Side-chain swaps in an antibody Fv against a Salinicoccus FeS cluster biogenesis protein

The target is an FeS cluster biogenesis domain-containing protein from Salinicoccus, and the sequence used here may be a single domain of it.

Target sequence: MLKVTDNAVNWMKEELDPENGQGVNIYVRYGGETQLKQGFSPALTVDTIPDDSKVFEYDGIDIFIKESDLWYFEDSELTVDVNDQEEIAFADN

Starting Fv: VH: QVQLQQWGAGLLKPSETLSLTCAVYGGPFTGFSWSWIRQPPGKGLEWIGEIFTSGSTYYNPSLKSRVTMSVDTSKNQFSLKVSSVTAADTAVYFCARVESRQRIMDVWGKGTTVTVSS VL: QSVLTQPPSASGTPGQRVSISCSGSSSNVDILLVWWYQQLPGTAPKLLIFFNNERPSGVPDRFSGSKSGTSASLAISGLRSEDEADYYCAAFGKDTASWVFGTGTKVTVL

The predicted pose of the binder on its target:
Amino acid sequence: MLKVTDNAVNWMKEELDPENGQGVNIYVRYGGETQLKQGFSPALTVDTIPDDSKVFEYDGIDIFIKESDLWYFEDSELTVDVNDQEEIAFADN
Amino acid sequence: QVQLQQWGAGLLKPSETLSLTCAVYGGPFTGFSWSWIRQPPGKGLEWIGEIFTSGSTYYNPSLKSRVTMSVDTSKNQFSLKVSSVTAADTAVYFCARVESRQRIMDVWGKGTTVTVSS
Amino acid sequence: QSVLTQPPSASGTPGQRVSISCSGSSSNVDILLVWWYQQLPGTAPKLLIFFNNERPSGVPDRFSGSKSGTSASLAISGLRSEDEADYYCAAFGKDTASWVFGTGTKVTVL
Repeated sequence: MLKVTDNAVNWMKEELDPENGQGVNIYVRYGGETQLKQGFSPALTVDTIPDDSKVFEYDGIDIFIKESDLWYFEDSELTVDVNDQEEIAFADN
Repeated sequence: QVQLQQWGAGLLKPSETLSLTCAVYGGPFTGFSWSWIRQPPGKGLEWIGEIFTSGSTYYNPSLKSRVTMSVDTSKNQFSLKVSSVTAADTAVYFCARVESRQRIMDVWGKGTTVTVSS
Repeated sequence: QSVLTQPPSASGTPGQRVSISCSGSSSNVDILLVWWYQQLPGTAPKLLIFFNNERPSGVPDRFSGSKSGTSASLAISGLRSEDEADYYCAAFGKDTASWVFGTGTKVTVL
């Protein structure tokens, strides 16, 4: 599933600053640099948290995956971190 | 070589529950997901669902209310149940391995013919 | 419900090129990526093409795939008698986490 580093949580607070009732949505898109499953890549955005989503609570931040995206993450561990360019990066293990 | 062997009752009456099992030999069970596909006589393929070793399931929306899949990782097996069968459920049922990276059904069982009497 | 439509049949003589179309008509299935399966008579399906035009190891290069918009095509060049089979396209709807198979095409070698 997801593993989110302290650096990534701090980046999300500073750069995204989601409002009450919102969280950081980790989602699946077609294309991009392939990770976990070919033809797909993970991405993130700020959005309202759906009732049926899987929520990961971090100090001051909710990170969530929509039920319809869970298939992508089910059989792998994906690390969310900050790279050398101070951008969010996904690493598969 | 990885092989899938499947079994279950082949003749059912209407309203009964179809129950099939697929066992995985010659390769790992974890690191893949597992699917059931059916084919009515003389017709095309219909995807039924996919199950992950976590137990998470994804079903064809048209069948979801009647379908249950399960996994037994200690036996390297996964199973399909279809409740309240009718003649429309008469088909050859295939189990398949889903390779995670390319999302391909790369290894298939030989099929089990299930007939539901009218 | 999502439907991937294929012609019910196609035919050719040995050595000819046969093409099979696959068309999507539903907003519920993302038709950006297409898979193709071959089913020989009395057997389980076998993967021929994934990701529109990729061949797995062991599939001859006379099988090729292409995609344009919501339409995809499988081509068989240098048709052989062993190519007589049913062919199915497939697509995965990421928003429903579900597969849809095409209606199937029977290829006959004359």

The site on the target combines strand residues Val28, Arg29, Tyr30 and Phe40, a loop from Gln35 to Gly39, helical residues Glu67 to Trp71 and Glu74, and the following loop residue, Asp75. It thus offers aromatic rings, charged side chains and backbone groups.

Antibody residues are labelled VH or VL, and unlabelled residues belong to the target. Numbering is sequential along each chain and follows no antibody scheme. All structures and binding effects here are computed, and none is measured. Each candidate is made from and compared with the working design, the best so far, which is initially the starting Fv.

1. Swapping VL phenylalanine 92 to tyrosine, in CDR-L3, is predicted to be damaging. The phenylalanine rests against target Trp71, whereas the candidate has no reliable modelled pose from which to read contacts. The added hydroxyl may be hard to accommodate in a snug, nonpolar spot.

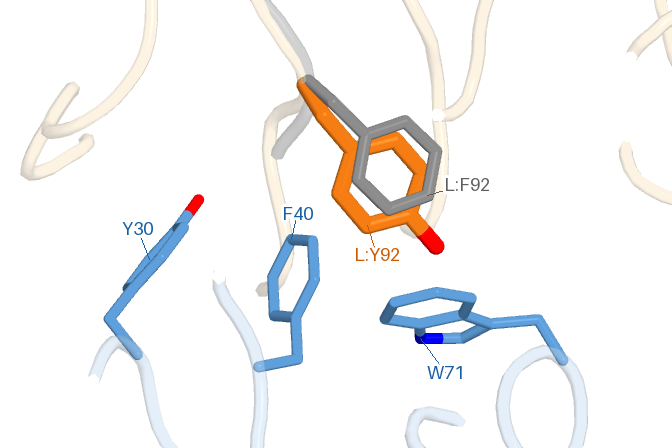
VL phenylalanine 92 to tyrosine is overlaid on the earlier pose, with the old side chain gray, the new one orange, and target Tyr30, Phe40 and Trp71 blue. Throughout, dashed lines are the polar contacts of just the one model drawn; a bond that most other predictions lack is treated as absent in the text.

2. This candidate combines VH tyrosine 58 to aspartate in CDR-H2 with VH arginine 103 to glutamate in CDR-H3, and predicted affinity is lower. VH Tyr58 lies against Trp71 and hydrogen-bonds to its backbone and to Glu74, while VH Arg103 leans on Lys37 and Trp71. The candidate cannot be placed with confidence. Lost packing and new negative charge near an acidic patch are plausible causes, but neither swap can be singled out.

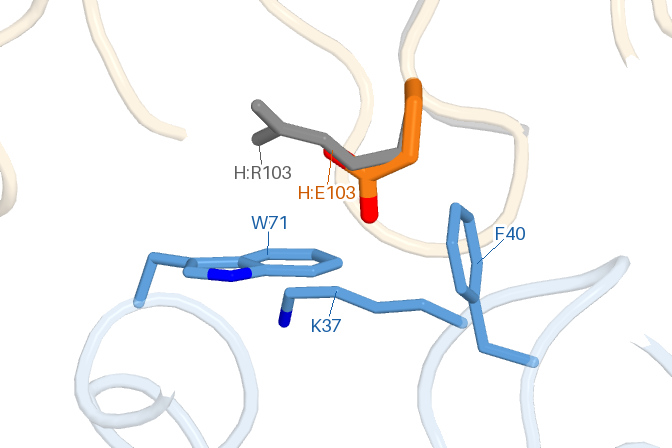
VH arginine 103 to glutamate is overlaid on the earlier pose beside target Lys37, Phe40 and Trp71.

3. VH tyrosine 58 to methionine, together with VL alanine 97 to leucine in CDR-L3, is disfavored by the calculation. Both original residues touch Trp71, and the new arrangement is uncertain. Methionine cannot reproduce the tyrosine's hydrogen bonds, and leucine may crowd the tryptophan, so either could be responsible.

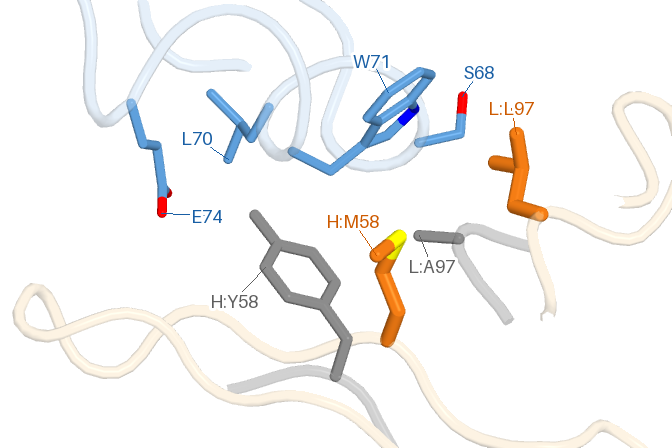
VH tyrosine 58 to methionine and VL alanine 97 to leucine appear with target Ser68, Leu70, Trp71 and Glu74.

4. VH phenylalanine 52 to valine in CDR-H2, paired with VL aspartate 30 to glutamate in CDR-L1, is predicted to be tolerated, with no clear gain. The phenylalanine covers Trp71, Glu74 and Asp75, while valine only grazes the two acids. VL Glu30 gives up the aspartate's faint contact with Tyr30. Hydrogen bonds from VH Ser54 to Glu74 and VH Ser100 to Lys37 disappear, but VH Arg101 gains one to the Leu36 backbone, perhaps in compensation. The working design stays unchanged.

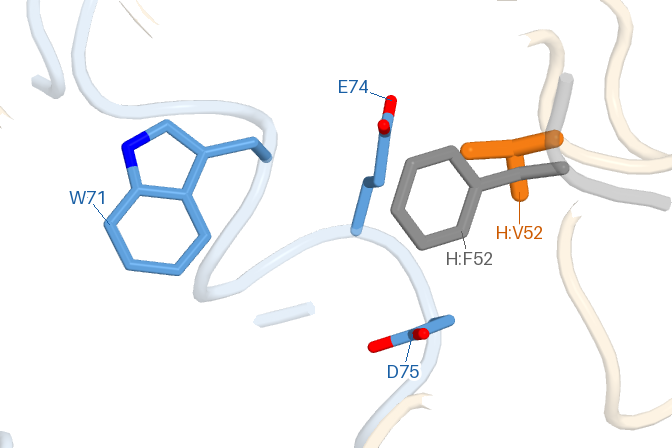
VH phenylalanine 52 to valine is shown with target Trp71, Glu74 and Asp75.

5. With VL phenylalanine 92 to methionine, the Fv is less likely to bind, by the model. No dependable pose shows what replaces the ring's contact with Trp71. Methionine is nonpolar but flexible, which suggests that this position needs shape as well as hydrophobicity.

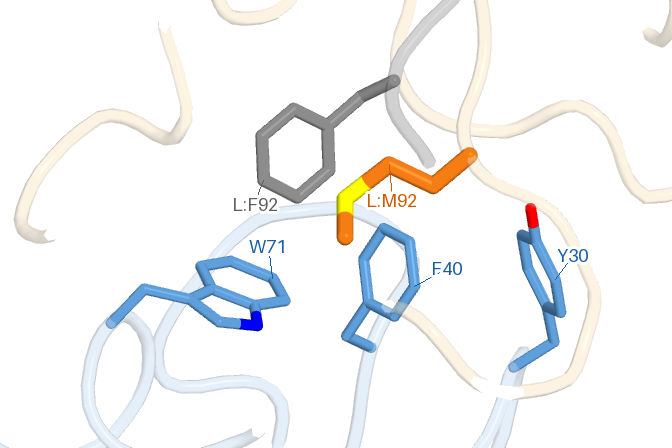
VL phenylalanine 92 to methionine is drawn near target Tyr30, Phe40 and Trp71.

6. Changing VL alanine 97 to histidine lowers predicted affinity. The alanine's methyl group sits against Trp71, and the candidate's contacts remain unresolved. A shortage of room would fit both this result and the earlier pair containing leucine here.

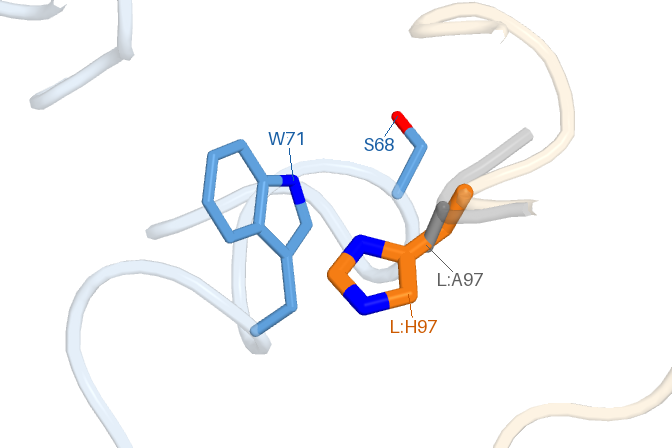
VL alanine 97 to histidine is superimposed on the earlier pose near target Ser68 and Trp71.

7. VL phenylalanine 51 to tyrosine, in CDR-L2, leaves predicted affinity about the same. Phenylalanine lies over Gln38 and Gly39. Tyrosine keeps the Gln38 contact and hydrogen-bonds to that residue's backbone, but no longer covers Gly39. A new hydrogen bond need not bring a net gain, since its partners must give up bonds to water. The swap is not carried forward.

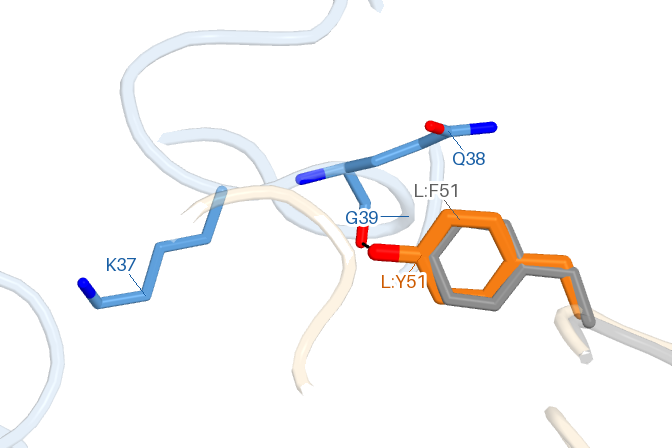
VL phenylalanine 51 to tyrosine appears beside target Lys37, Gln38 and Gly39.

8. The swap of VH tyrosine 58 to tryptophan is disfavored by the calculation. Tyrosine offers a ring to Trp71 and a hydroxyl for hydrogen bonding, while the tryptophan candidate yields no trustworthy pose. Its larger ring system lacks that hydroxyl, so aromatic character alone seems insufficient.

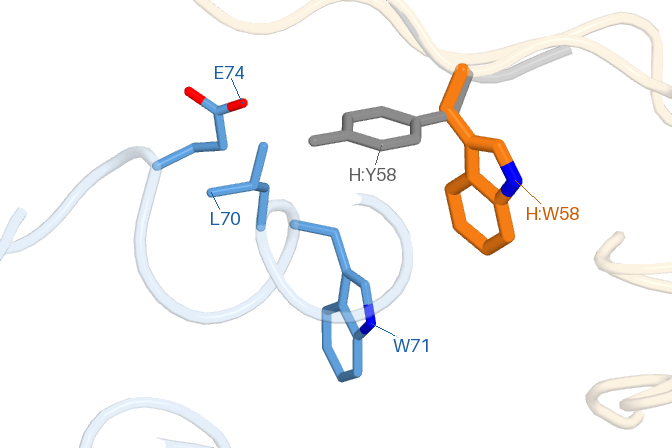
VH tyrosine 58 to tryptophan is overlaid on the earlier pose with target Leu70, Trp71 and Glu74.

9. Two CDR-L1 swaps come together, VL leucine 32 to glutamate and VL leucine 33 to phenylalanine, and predicted affinity is much higher. The partners do not change: VL Glu32 still meets Tyr30, and VL Phe33 still meets Tyr30, Gly39 and Phe40. The contacts alone therefore do not explain the gain. A ring may fill this aromatic patch more fully, and glutamate may suit a partly exposed edge, but the credit belongs to the pair. This candidate becomes the working design.

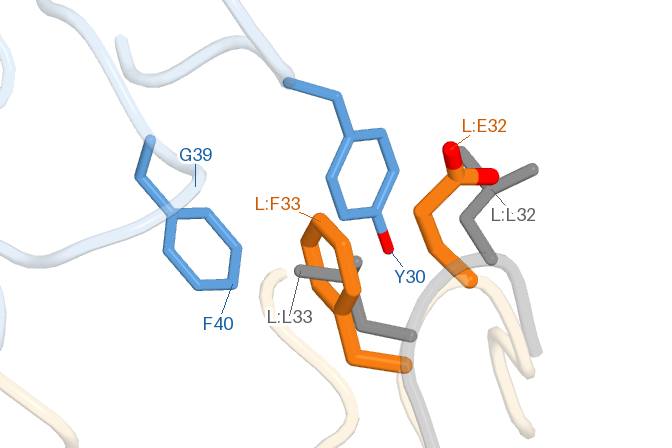
VL leucine 32 to glutamate and VL leucine 33 to phenylalanine are shown with target Tyr30, Gly39 and Phe40.

10. Combining VH phenylalanine 52 to proline with VL aspartate 95 to asparagine, in CDR-L3, is predicted to be damaging. Proline loses the ring's contacts with Glu74 and Asp75. Asparagine removes a negative charge near Asp69 and just brushes Ser68. The VH Ser56 backbone gains a hydrogen bond to Glu74, but VH Tyr58 loses its own, and VH Ser100 lets go of Lys37. Any relief of charge repulsion appears to be outweighed.

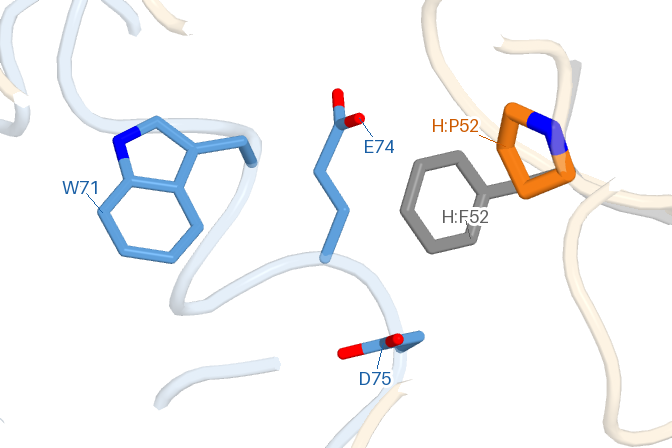
VH phenylalanine 52 to proline is drawn with target Trp71, Glu74 and Asp75.

11. VH phenylalanine 52 to valine, now on its own, makes binding less likely by the model. Firm contact with Glu74 and Asp75 becomes marginal. VH Ser100 loses its hydrogen bonds to Lys37, and VH Arg103 trades Lys37 for Phe40 and the Gln38 backbone. The ring may help organize its neighbors, although valine is tolerated in candidate 4, where CDR-L1 differs, so its cost seems to depend on context.

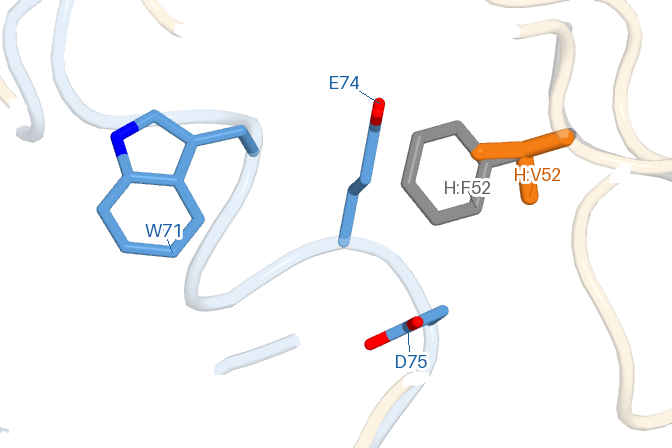
The single swap of VH phenylalanine 52 to valine appears near target Trp71, Glu74 and Asp75.

12. VL aspartate 30 to glycine, with VL phenylalanine 50 to methionine in the framework, is strongly disfavored by the calculation. In the working design, VL Asp30 rests on Tyr30 and hydrogen-bonds to it, while VL Phe50 only skims Gln38. The model finds no convincing placement for the candidate. Glycine removes a side chain and may loosen CDR-L1, and methionine may alter support for the loops, but these effects cannot be separated.

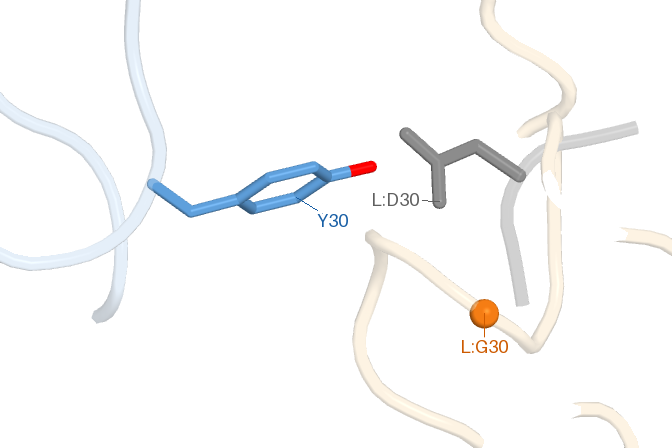
VL aspartate 30 to glycine is superimposed on the earlier pose beside target Tyr30.

13. Swapping VL lysine 94 to leucine, in CDR-L3, is predicted to be roughly neutral. Lysine lies along Tyr30 and Phe40, and its backbone hydrogen-bonds to Trp71. Leucine lacks that bond but touches Val28, Tyr30, Phe40 and Trp71, while VL Phe33 loses contact with Phe40. The positive charge appears dispensable when other packing takes its place. The working design keeps lysine.

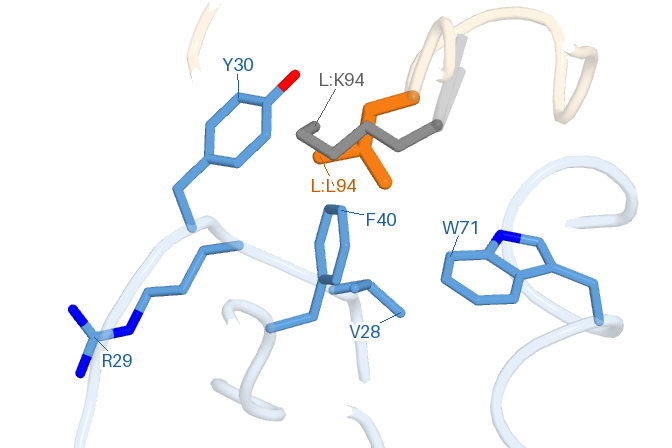
VL lysine 94 to leucine is shown among target Val28, Arg29, Tyr30, Phe40 and Trp71.

14. VH serine 56 to leucine, in CDR-H2, is predicted to be highly advantageous. Serine hydrogen-bonds to Glu74, whereas leucine nestles against both Leu70 and Glu74. VH Tyr58 also exchanges its hydrogen bond with Glu74 for one with the Glu67 backbone. Covering nonpolar surface on the helix is probably worth more than the serine's polar contact, and the tyrosine's new bond may contribute. The swap joins the working design.

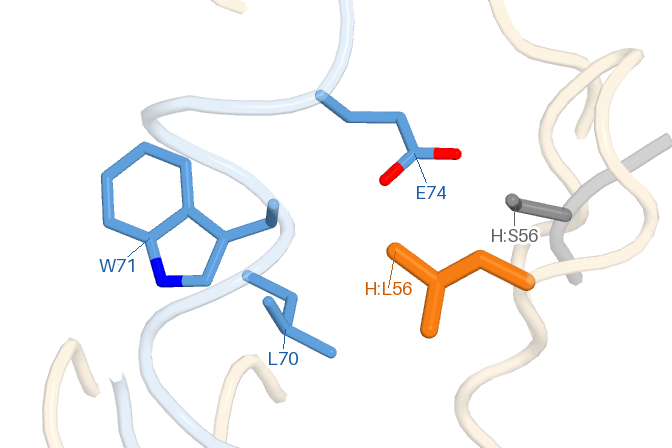
VH serine 56 to leucine is drawn beside target Leu70, Trp71 and Glu74.

15. With VL phenylalanine 33 to alanine, predicted affinity is lower. The ring spans Tyr30, Gly39 and Phe40, but alanine makes no lasting contact. VL Asp30 also loses its hydrogen bond to Tyr30, and VH Gln102 its packing against Gln38. New contacts from VL Phe51 to Gly39 and from the VL Phe92 backbone to Tyr30 evidently do not compensate. This supports a need for bulk here, without settling which swap drives the gain in candidate 9.

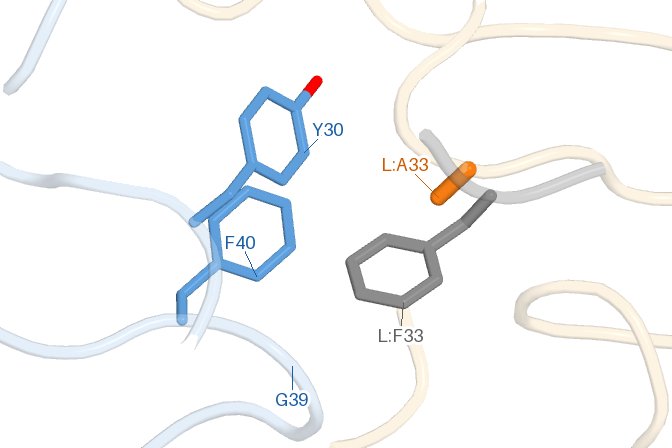
VL phenylalanine 33 to alanine appears with target Tyr30, Gly39 and Phe40.

16. Changing VL phenylalanine 92 to proline makes the Fv far less likely to bind, by the model. The pose shifts, and proline meets Tyr30 and Phe40 instead of Trp71. Some contacts form, including VH Tyr58 with Ser68 and VH Arg103 with Phe40. However, VH Phe52 leaves Glu74, and hydrogen bonds from the VH Ser100 backbone to Lys37 and from VH Arg101 to the Gln35 backbone break. Besides removing the aromatic ring, proline may reshape CDR-L3.

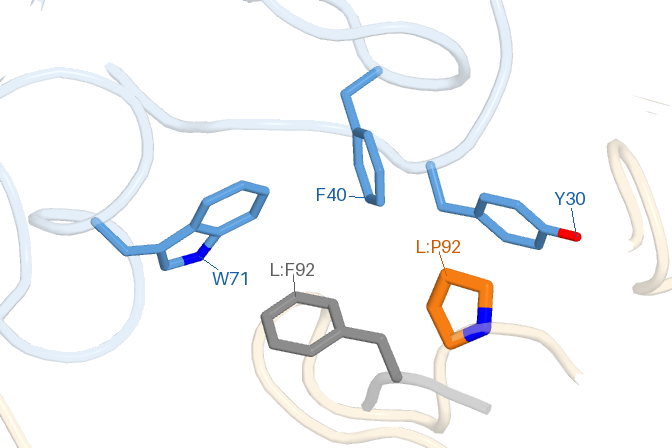
VL phenylalanine 92 to proline is shown near target Tyr30, Phe40 and Trp71.

17. VH arginine 101 to lysine, in CDR-H3, is predicted to be severely damaging. The arginine hydrogen-bonds to the backbone of Gln35 and Leu36, and its own backbone pairs with that of Gln38. No reliable pose emerges with lysine. Because the charge is preserved, the likely loss is the flat guanidinium group, which can donate hydrogen bonds across a wider span than lysine's amine.

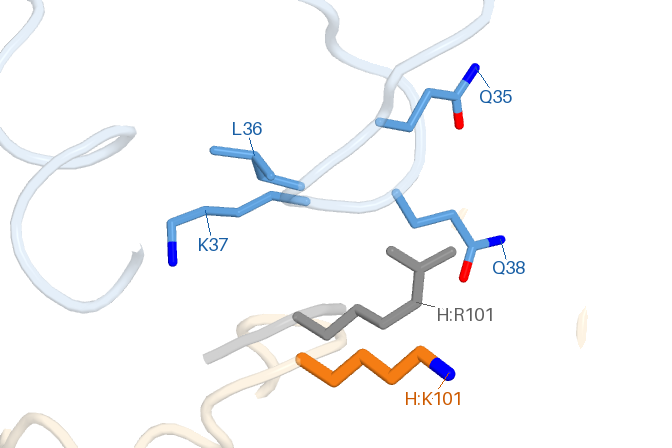
VH arginine 101 to lysine is overlaid on the earlier pose with target Gln35, Leu36, Lys37 and Gln38.

The best design overall is candidate 14, which carries VL leucine 32 to glutamate, VL leucine 33 to phenylalanine and VH serine 56 to leucine. Its predicted affinity is much higher than that of the starting Fv, and its interface is modelled with confidence.

Final Fv: VH: QVQLQQWGAGLLKPSETLSLTCAVYGGPFTGFSWSWIRQPPGKGLEWIGEIFTSGLTYYNPSLKSRVTMSVDTSKNQFSLKVSSVTAADTAVYFCARVESRQRIMDVWGKGTTVTVSS VL: QSVLTQPPSASGTPGQRVSISCSGSSSNVDIEFVWWYQQLPGTAPKLLIFFNNERPSGVPDRFSGSKSGTSASLAISGLRSEDEADYYCAAFGKDTASWVFGTGTKVTVL

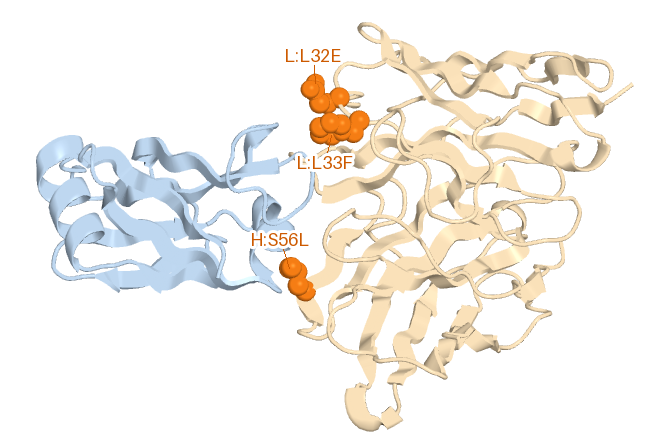
The whole final complex is shown with the target pale blue, the Fv pale orange, and side chains that differ from the start as orange spheres.

The predictions favor a binder that covers the target's aromatic residues with closely fitting side chains. Around Trp71, they favor phenylalanine at VL 92, a small alanine at VL 97, and tyrosine at VH 58, which also hydrogen-bonds to the helix backbone. Around Tyr30, Gly39 and Phe40, they favor VL Phe33 together with VL Glu32, with VL Asp30 supplying a hydrogen bond to Tyr30.

Along the helix, the calculation prefers leucine over serine at VH 56, where it reaches Leu70, and retains the ring of VH Phe52 beside Glu74. The target loop appears to call for hydrogen bonds, especially from VH Arg101 to its backbone, with VH Ser100 engaging Lys37 and nearby Asp75. There is some latitude at VL 51, which accepts tyrosine, and at VL 94, which accepts leucine.

The predictions argue against shrinking VL Phe33 or VH Phe52 in this design, enlarging VL Ala97, or placing proline at VL 92. They also disfavor the acidic pair at VH 58 and VH 103, and glycine at VL 30 combined with methionine at VL 50. Even conservative swaps are predicted to be costly at VL Phe92, VH Tyr58 and VH Arg101, where exact shape and hydrogen-bond geometry seem to matter more than chemical class.